# A helical minibinder against a cyanobacterial transcription regulator

The target is a transcription regulator from Cyanophyceae that contains a helix-turn-helix domain. Its binding site runs from an acidic helical face, across an exposed loop, to a second helical surface rich in nonpolar side chains. The binder is a three-helix protein of 74 residues. All structures here are models, and every effect on binding is a prediction drawn from them.

Target sequence: MQNIARISGKMTLTINPESYGKLLSKYLPKVITNEAENERALSIAETLSNQSDLTPEEEQLLDLLVTLIEDFETKQYTFENNSTPLSRLHFLMEANNLRQSDLLDIFGSKGIASEVFNGKRQISKNHAVRLGARFNVDPALFLV

Starting binder: SLEELRRRLFKQKLLRKVYKFLQEEKEKGEVDEEFADNLEDFARILKVTNYSEEELEAIFEMLKEKQRRARRRR

Binder helix 1 lies along the target's acidic face, near E46, V66 and E70. Helix 2 follows the target loop from F79 to S83, then joins helix 3 at the target's F91. Each variant is compared with the parent sequence, the best design up to that point. Mutations always refer to the binder and come in pairs, so their separate effects are inferences.

## Helix 1 along the acidic face

The first variant carries L9I and M62L. The predicted verdict is a loss. In the parent, L9 rests against the target's A45, E46 and V66, whereas isoleucine no longer reaches E46. Branching close to the backbone may give it a poorer fit here. Binder position 62, in helix 3, makes no lasting target contact with either side chain.

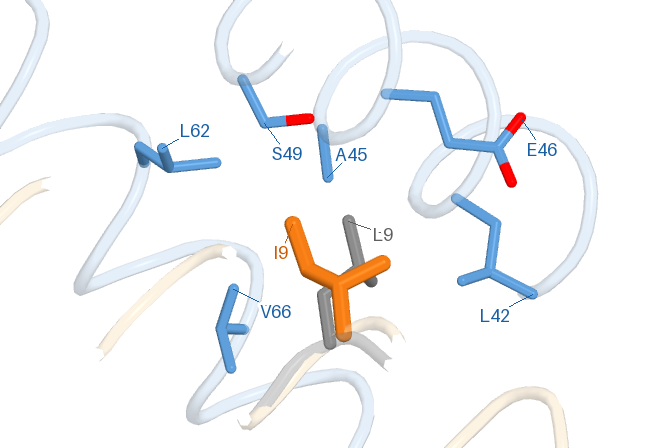
L9I beside target A45, E46 and V66, with the old side chain in gray, the new one in orange and target residues in blue. Each close-up shows one of several predicted models, with close polar atoms joined by dashes; the description keeps to bonds found in a majority of the models.

Predicted binding strength for the K13W and Y19I variant is lower than for the parent. Tryptophan gives up the salt bridge from K13 to target E46 and finds no stable replacement. Farther along helix 1, the ring of Y19 spans target Y77, T78 and F79, while isoleucine touches only Y77. Either the lost charge pairing or the reduced coverage could account for the decline.

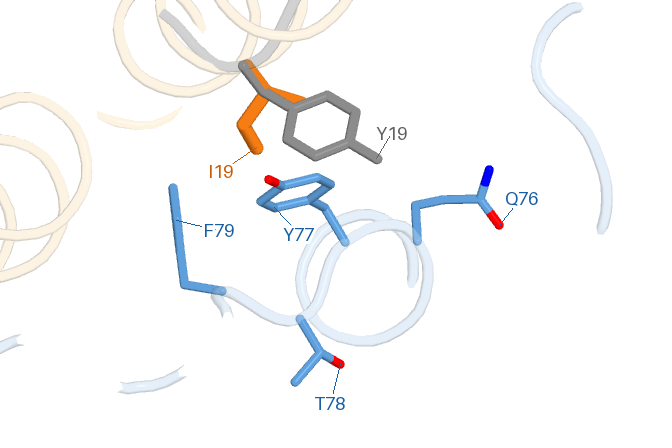
Y19I with target Y77, T78 and F79.

## Helix 2 across the loop and the nonpolar patch

Once L15K and E40A are made, the modelled interaction is about as strong as the parent's. Lysine still lies against target F79, presumably using the hydrocarbon part of its side chain. Alanine keeps contact with target F79 and N81 but loses S83 and the hydrogen bond to the N82 backbone. The binder's E33 and D37 form new bonds to N82, which may compensate. Neither mutation is retained.

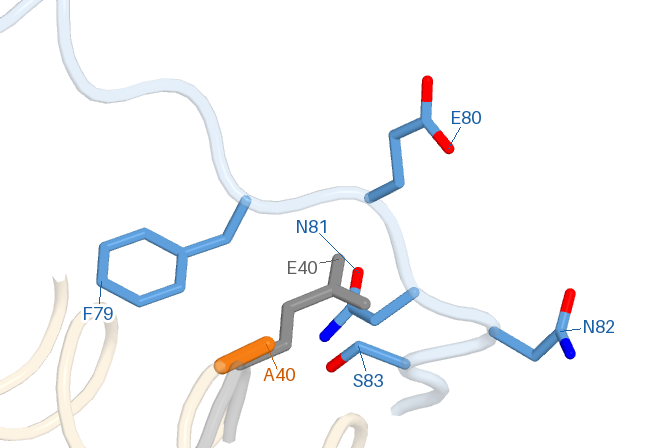
E40A beside the target loop from F79 to S83.

With L5Q and I45E present, the binder's hold is expected to loosen greatly. I45 sits among the target's F91, L92 and L141. Glutamate occupies the same place and also reaches target R88, but without a salt bridge, so a charge is probably being stripped of water for little return. In helix 1, Q5 puts a polar group against target L62 and loses the leucine's contact with E59.

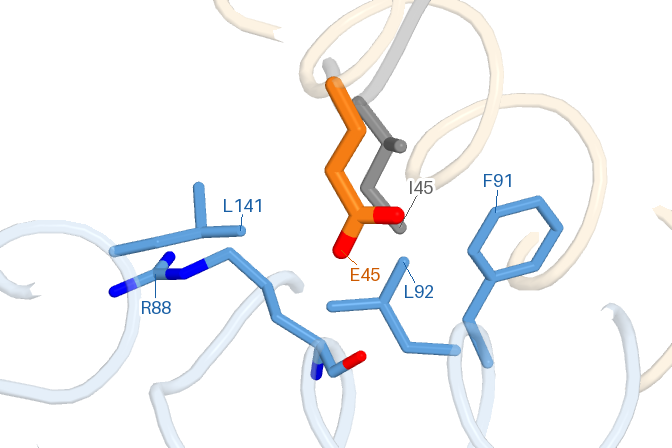
I45E among target R88, F91, L92 and L141.

Under Q12Y and D41N, predicted affinity goes up. Q12 touches target E70 and hydrogen bonds to E73; tyrosine lies against both and bonds to E70. N41 keeps the aspartate's hydrogen bond to target S83 and bonds to the backbone of S87. Broader coverage at position 12 may help, as may removing a charge next to target F91. This variant becomes the parent sequence.

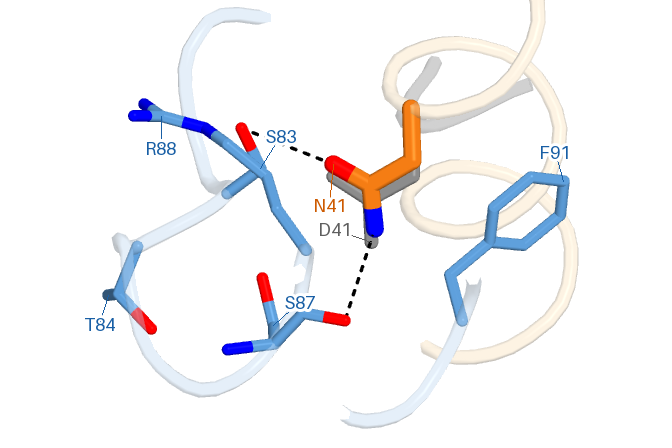
D41N near target S83, S87, R88 and F91.

## The start of helix 1 and the middle of the site

All told, the L2V and L5F variant is predicted to bind far more weakly. V2 still touches target L54 and adds S49, but its backbone hydrogen bond to E59 disappears. F5 keeps the leucine's contacts with target L62 and D63 and extends to V66. The contacts alone do not explain so large a loss, though a rigid ring may be hard to accommodate here.

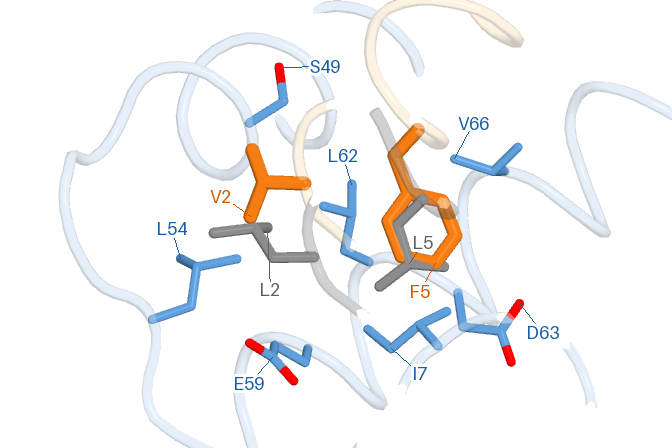
L2V and L5F near target S49, L54, E59, L62, D63 and V66.

For E40Q with L63A, the computed verdict is a loss. Glutamine covers the same stretch of target loop as glutamate, exchanging a hydrogen bond to the S83 backbone for one to the E80 backbone. In helix 3, alanine cannot reach target F91 as leucine does. Uncovering part of that ring is a plausible cause, particularly as position 40 has already tolerated alanine.

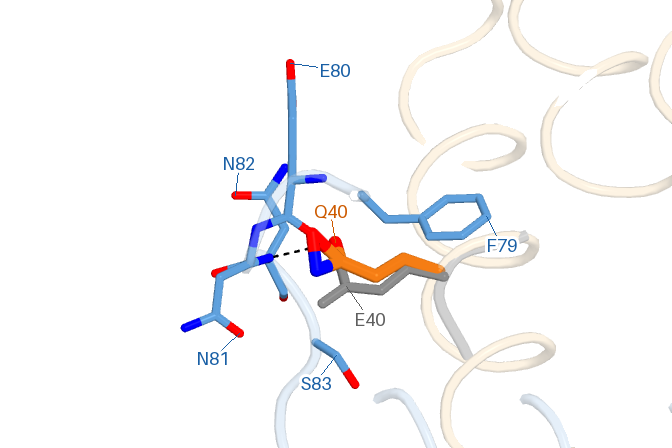
E40Q with target F79, E80, N81, N82 and S83.

Modelled binding strength for the L2E and I45V variant seems level with the parent's. E2 stays against target L54 and hydrogen bonds to its backbone, perhaps offsetting the repulsion from nearby target E59. V45 preserves the contacts with target F91 and L92. Set beside I45E, this suggests that nonpolar character matters more than exact size at position 45. The parent is kept.

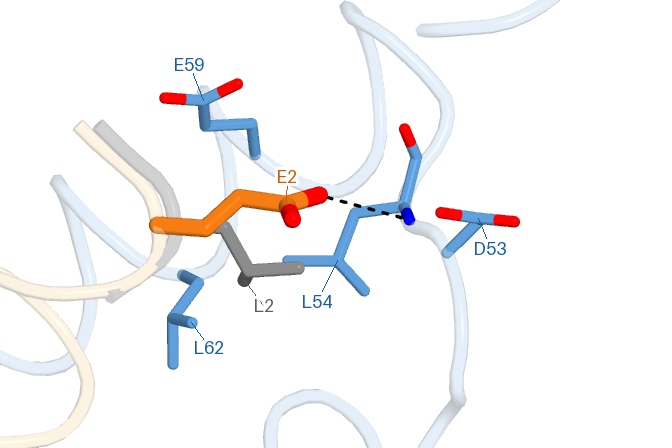
L2E near target L54 and E59.

Once L9P and A43G are made, the predicted interaction is severely undermined. Proline retains the leucine's target partners and adds S49, but it lacks the amide hydrogen that a helix needs and may distort helix 1. Consistent with that, the binder's R8 loses its salt bridge to target D63. Glycine removes the methyl group that meets target F79 and also tends to destabilize helices.

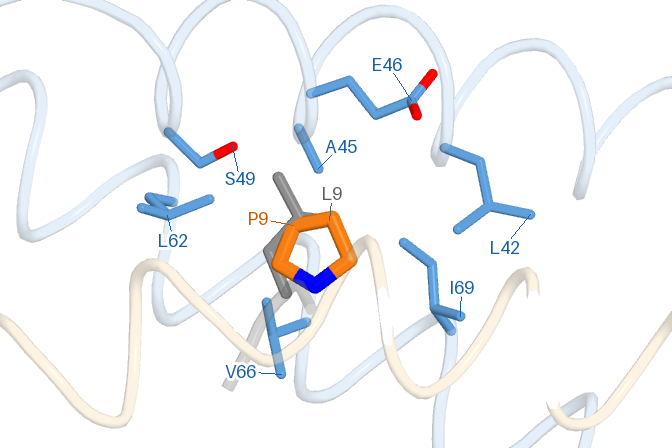
L9P among target A45, E46, S49 and V66.

With R6N and A36F present, the binder's hold is expected to slacken sharply. R6 reaches the backbone of target S49 and Q51, while the shorter asparagine bonds only to S49, probably weakening the anchorage of helix 1. A36 only grazes target E80, and phenylalanine finds no consistent partner. The binder's Y12 also shifts from target E70 toward N38, L42 and I69.

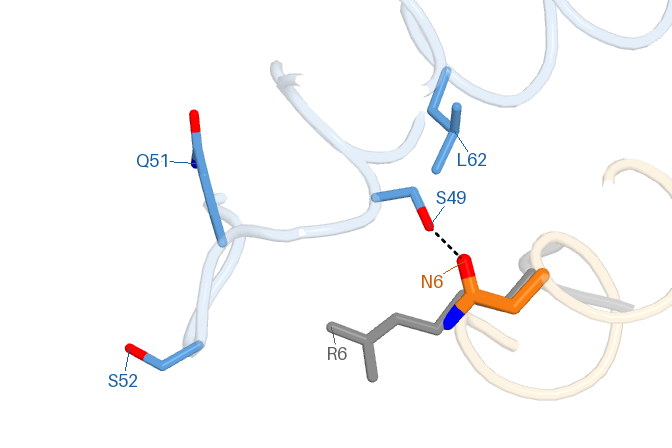
R6N beside target S49, Q51 and S52.

## Around the target's F91 and F79

Under N41Q and F42L, predicted affinity holds roughly steady. Glutamine trades the hydrogen bonds to target S83 and S87 for one to the R88 backbone and stays against F91. Leucine only brushes F91, where phenylalanine makes firm contact. Either this edge of the patch is forgiving or the changes offset each other. Neither is carried forward.

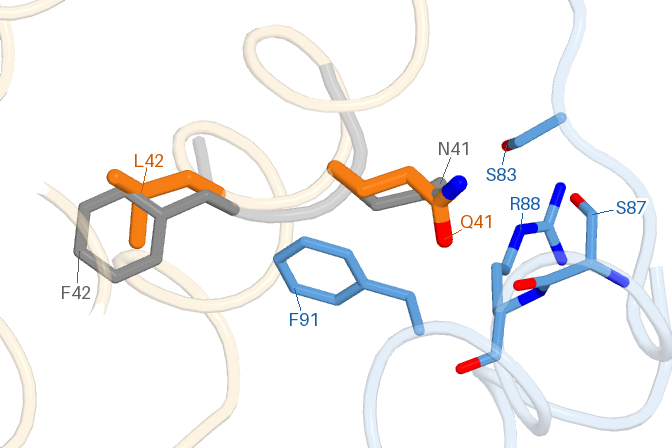
N41Q and F42L near target S83, S87, R88 and F91.

Overall, the E40K and Y51W variant is predicted to bind more weakly. Lysine gains a salt bridge and a backbone hydrogen bond with target E80, but abandons the bonds to N82 and S83. In the loop after helix 2, tryptophan keeps the tyrosine's bond to the target F135 backbone and touches L92, while losing N96 and N136. The new ion pair, probably exposed to water, does not appear to repay these losses.

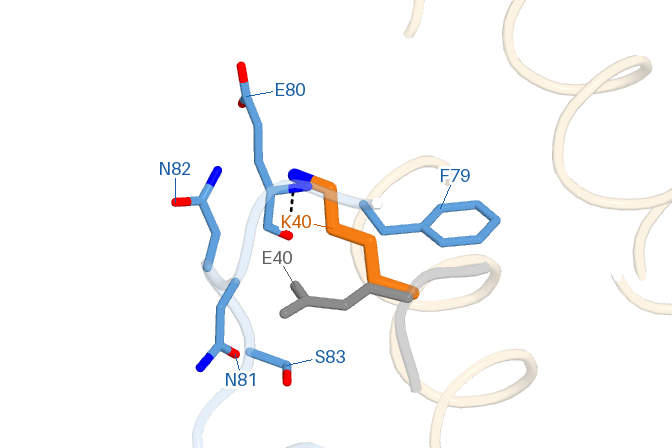
E40K with target F79, E80, N82 and S83.

For L15G with E40D, the predicted verdict is a loss. L15 lies against target Y77 and F79, whereas glycine has only fleeting contact with E73 and F79. Aspartate keeps the hydrogen bonds to the target N82 and S83 backbone but no longer rests against F79, E80 or N81. Both mutations withdraw from F79, which alanine at 40 and lysine at 15 still touch, so exposure of this ring may be the cost.

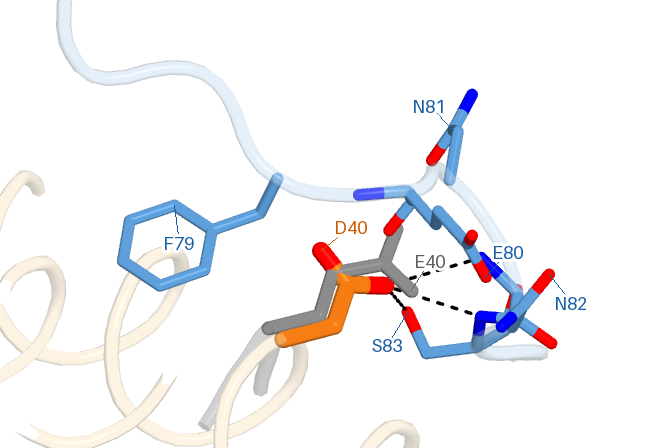
E40D beside the target loop from F79 to S83.

## The center of helix 1 and the flanks of helix 2

Computed binding strength for the R8I and L15M variant is lower than for the parent. R8 forms salt bridges with target D63 and E70 and a hydrogen bond to T67; isoleucine retains only the nonpolar contact with V66. Methionine keeps target F79 but loses Y77. Since position 15 accepts lysine in an earlier parent, the lost arginine is the likelier cause.

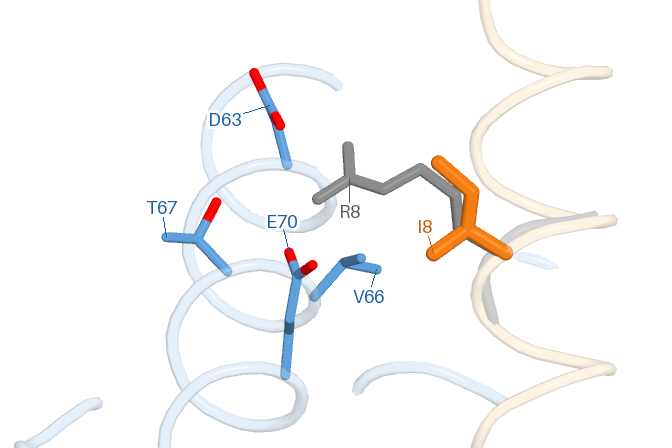
R8I with target D63, V66, T67 and E70.

Once N38F and A43M are made, the modelled interaction is weakened. Phenylalanine settles against target F91, which asparagine scarcely reaches, and methionine keeps the alanine's contact with target F79. However, the binder's L15, V18 and L39 all lose F79. The longer side chain at 43 may crowd that ring out of its seat between the binder helices.

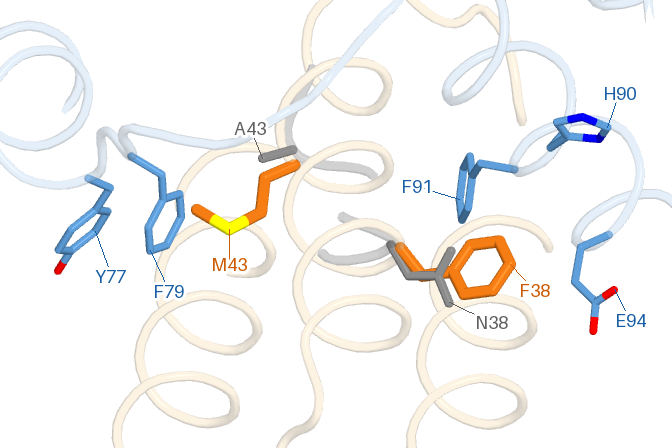
N38F and A43M near target Y77, F79 and F91.

With Y12I and Y51M present, the binder's hold is predicted to tighten. Isoleucine gives up the hydrogen bond to target E70 but stays against E70 and E73 and adds V66 and I69. It plausibly fits a nonpolar floor beneath the acidic side chains. Methionine loses the tyrosine's hydrogen bonds to target N96 and F135 and touches the target only lightly, so the contacts point to position 12, although no variant isolates it. Both mutations are kept.

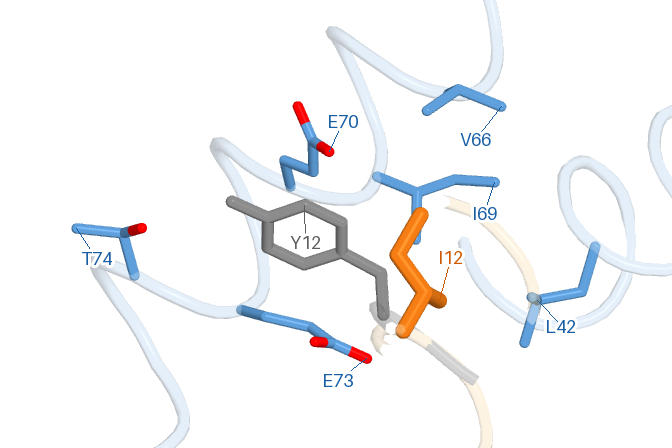
Y12I among target V66, I69, E70 and E73.

## What the target wants from a binder

This variant is the best overall. It differs from the starting binder by Q12I, D41N and Y51M, is predicted to bind more strongly, and has a confidently modelled interface.

Final binder: SLEELRRRLFKIKLLRKVYKFLQEEKEKGEVDEEFADNLENFARILKVTNMSEEELEAIFEMLKEKQRRARRRR

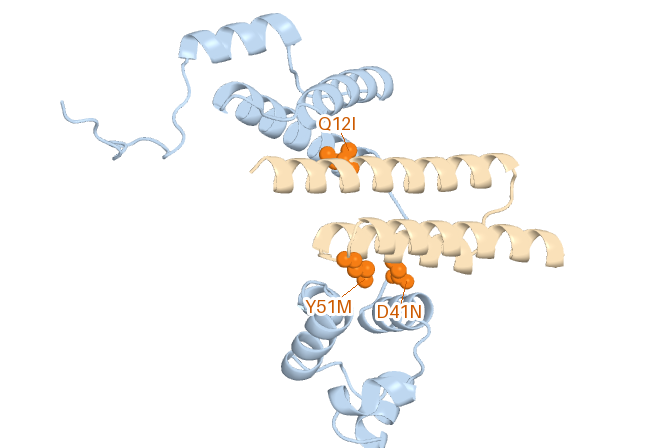
The final complex, with the target in pale blue, the binder in pale orange and the side chains that differ from the start as orange spheres.

Along helix 1, the predictions favor long, basic side chains around a nonpolar center. Binder R8, K13 and R16 pair with the target's acidic residues, while R6 reaches its backbone. Leucine is preferred at binder positions 5 and 9, and isoleucine at 12, facing target V66 and I69.

The target's two exposed phenylalanines appear to need close cover. F79 is enclosed by binder L15, Y19, L39, E40 and A43, with alanine favored over glycine or methionine at 43. F91 is met by isoleucine or valine at binder position 45, leucine at 63 and a neutral amide at 41. Binder positions 2, 42 and 51 seem more accommodating, though not to every replacement.

The predictions argue against placing a charge in the patch at position 45, putting proline or glycine into the contacting helices, and replacing the basic residues of helix 1 with short or nonpolar ones. They also caution against adding bulk simply to gain contacts, since a larger side chain can displace neighbors that already fit.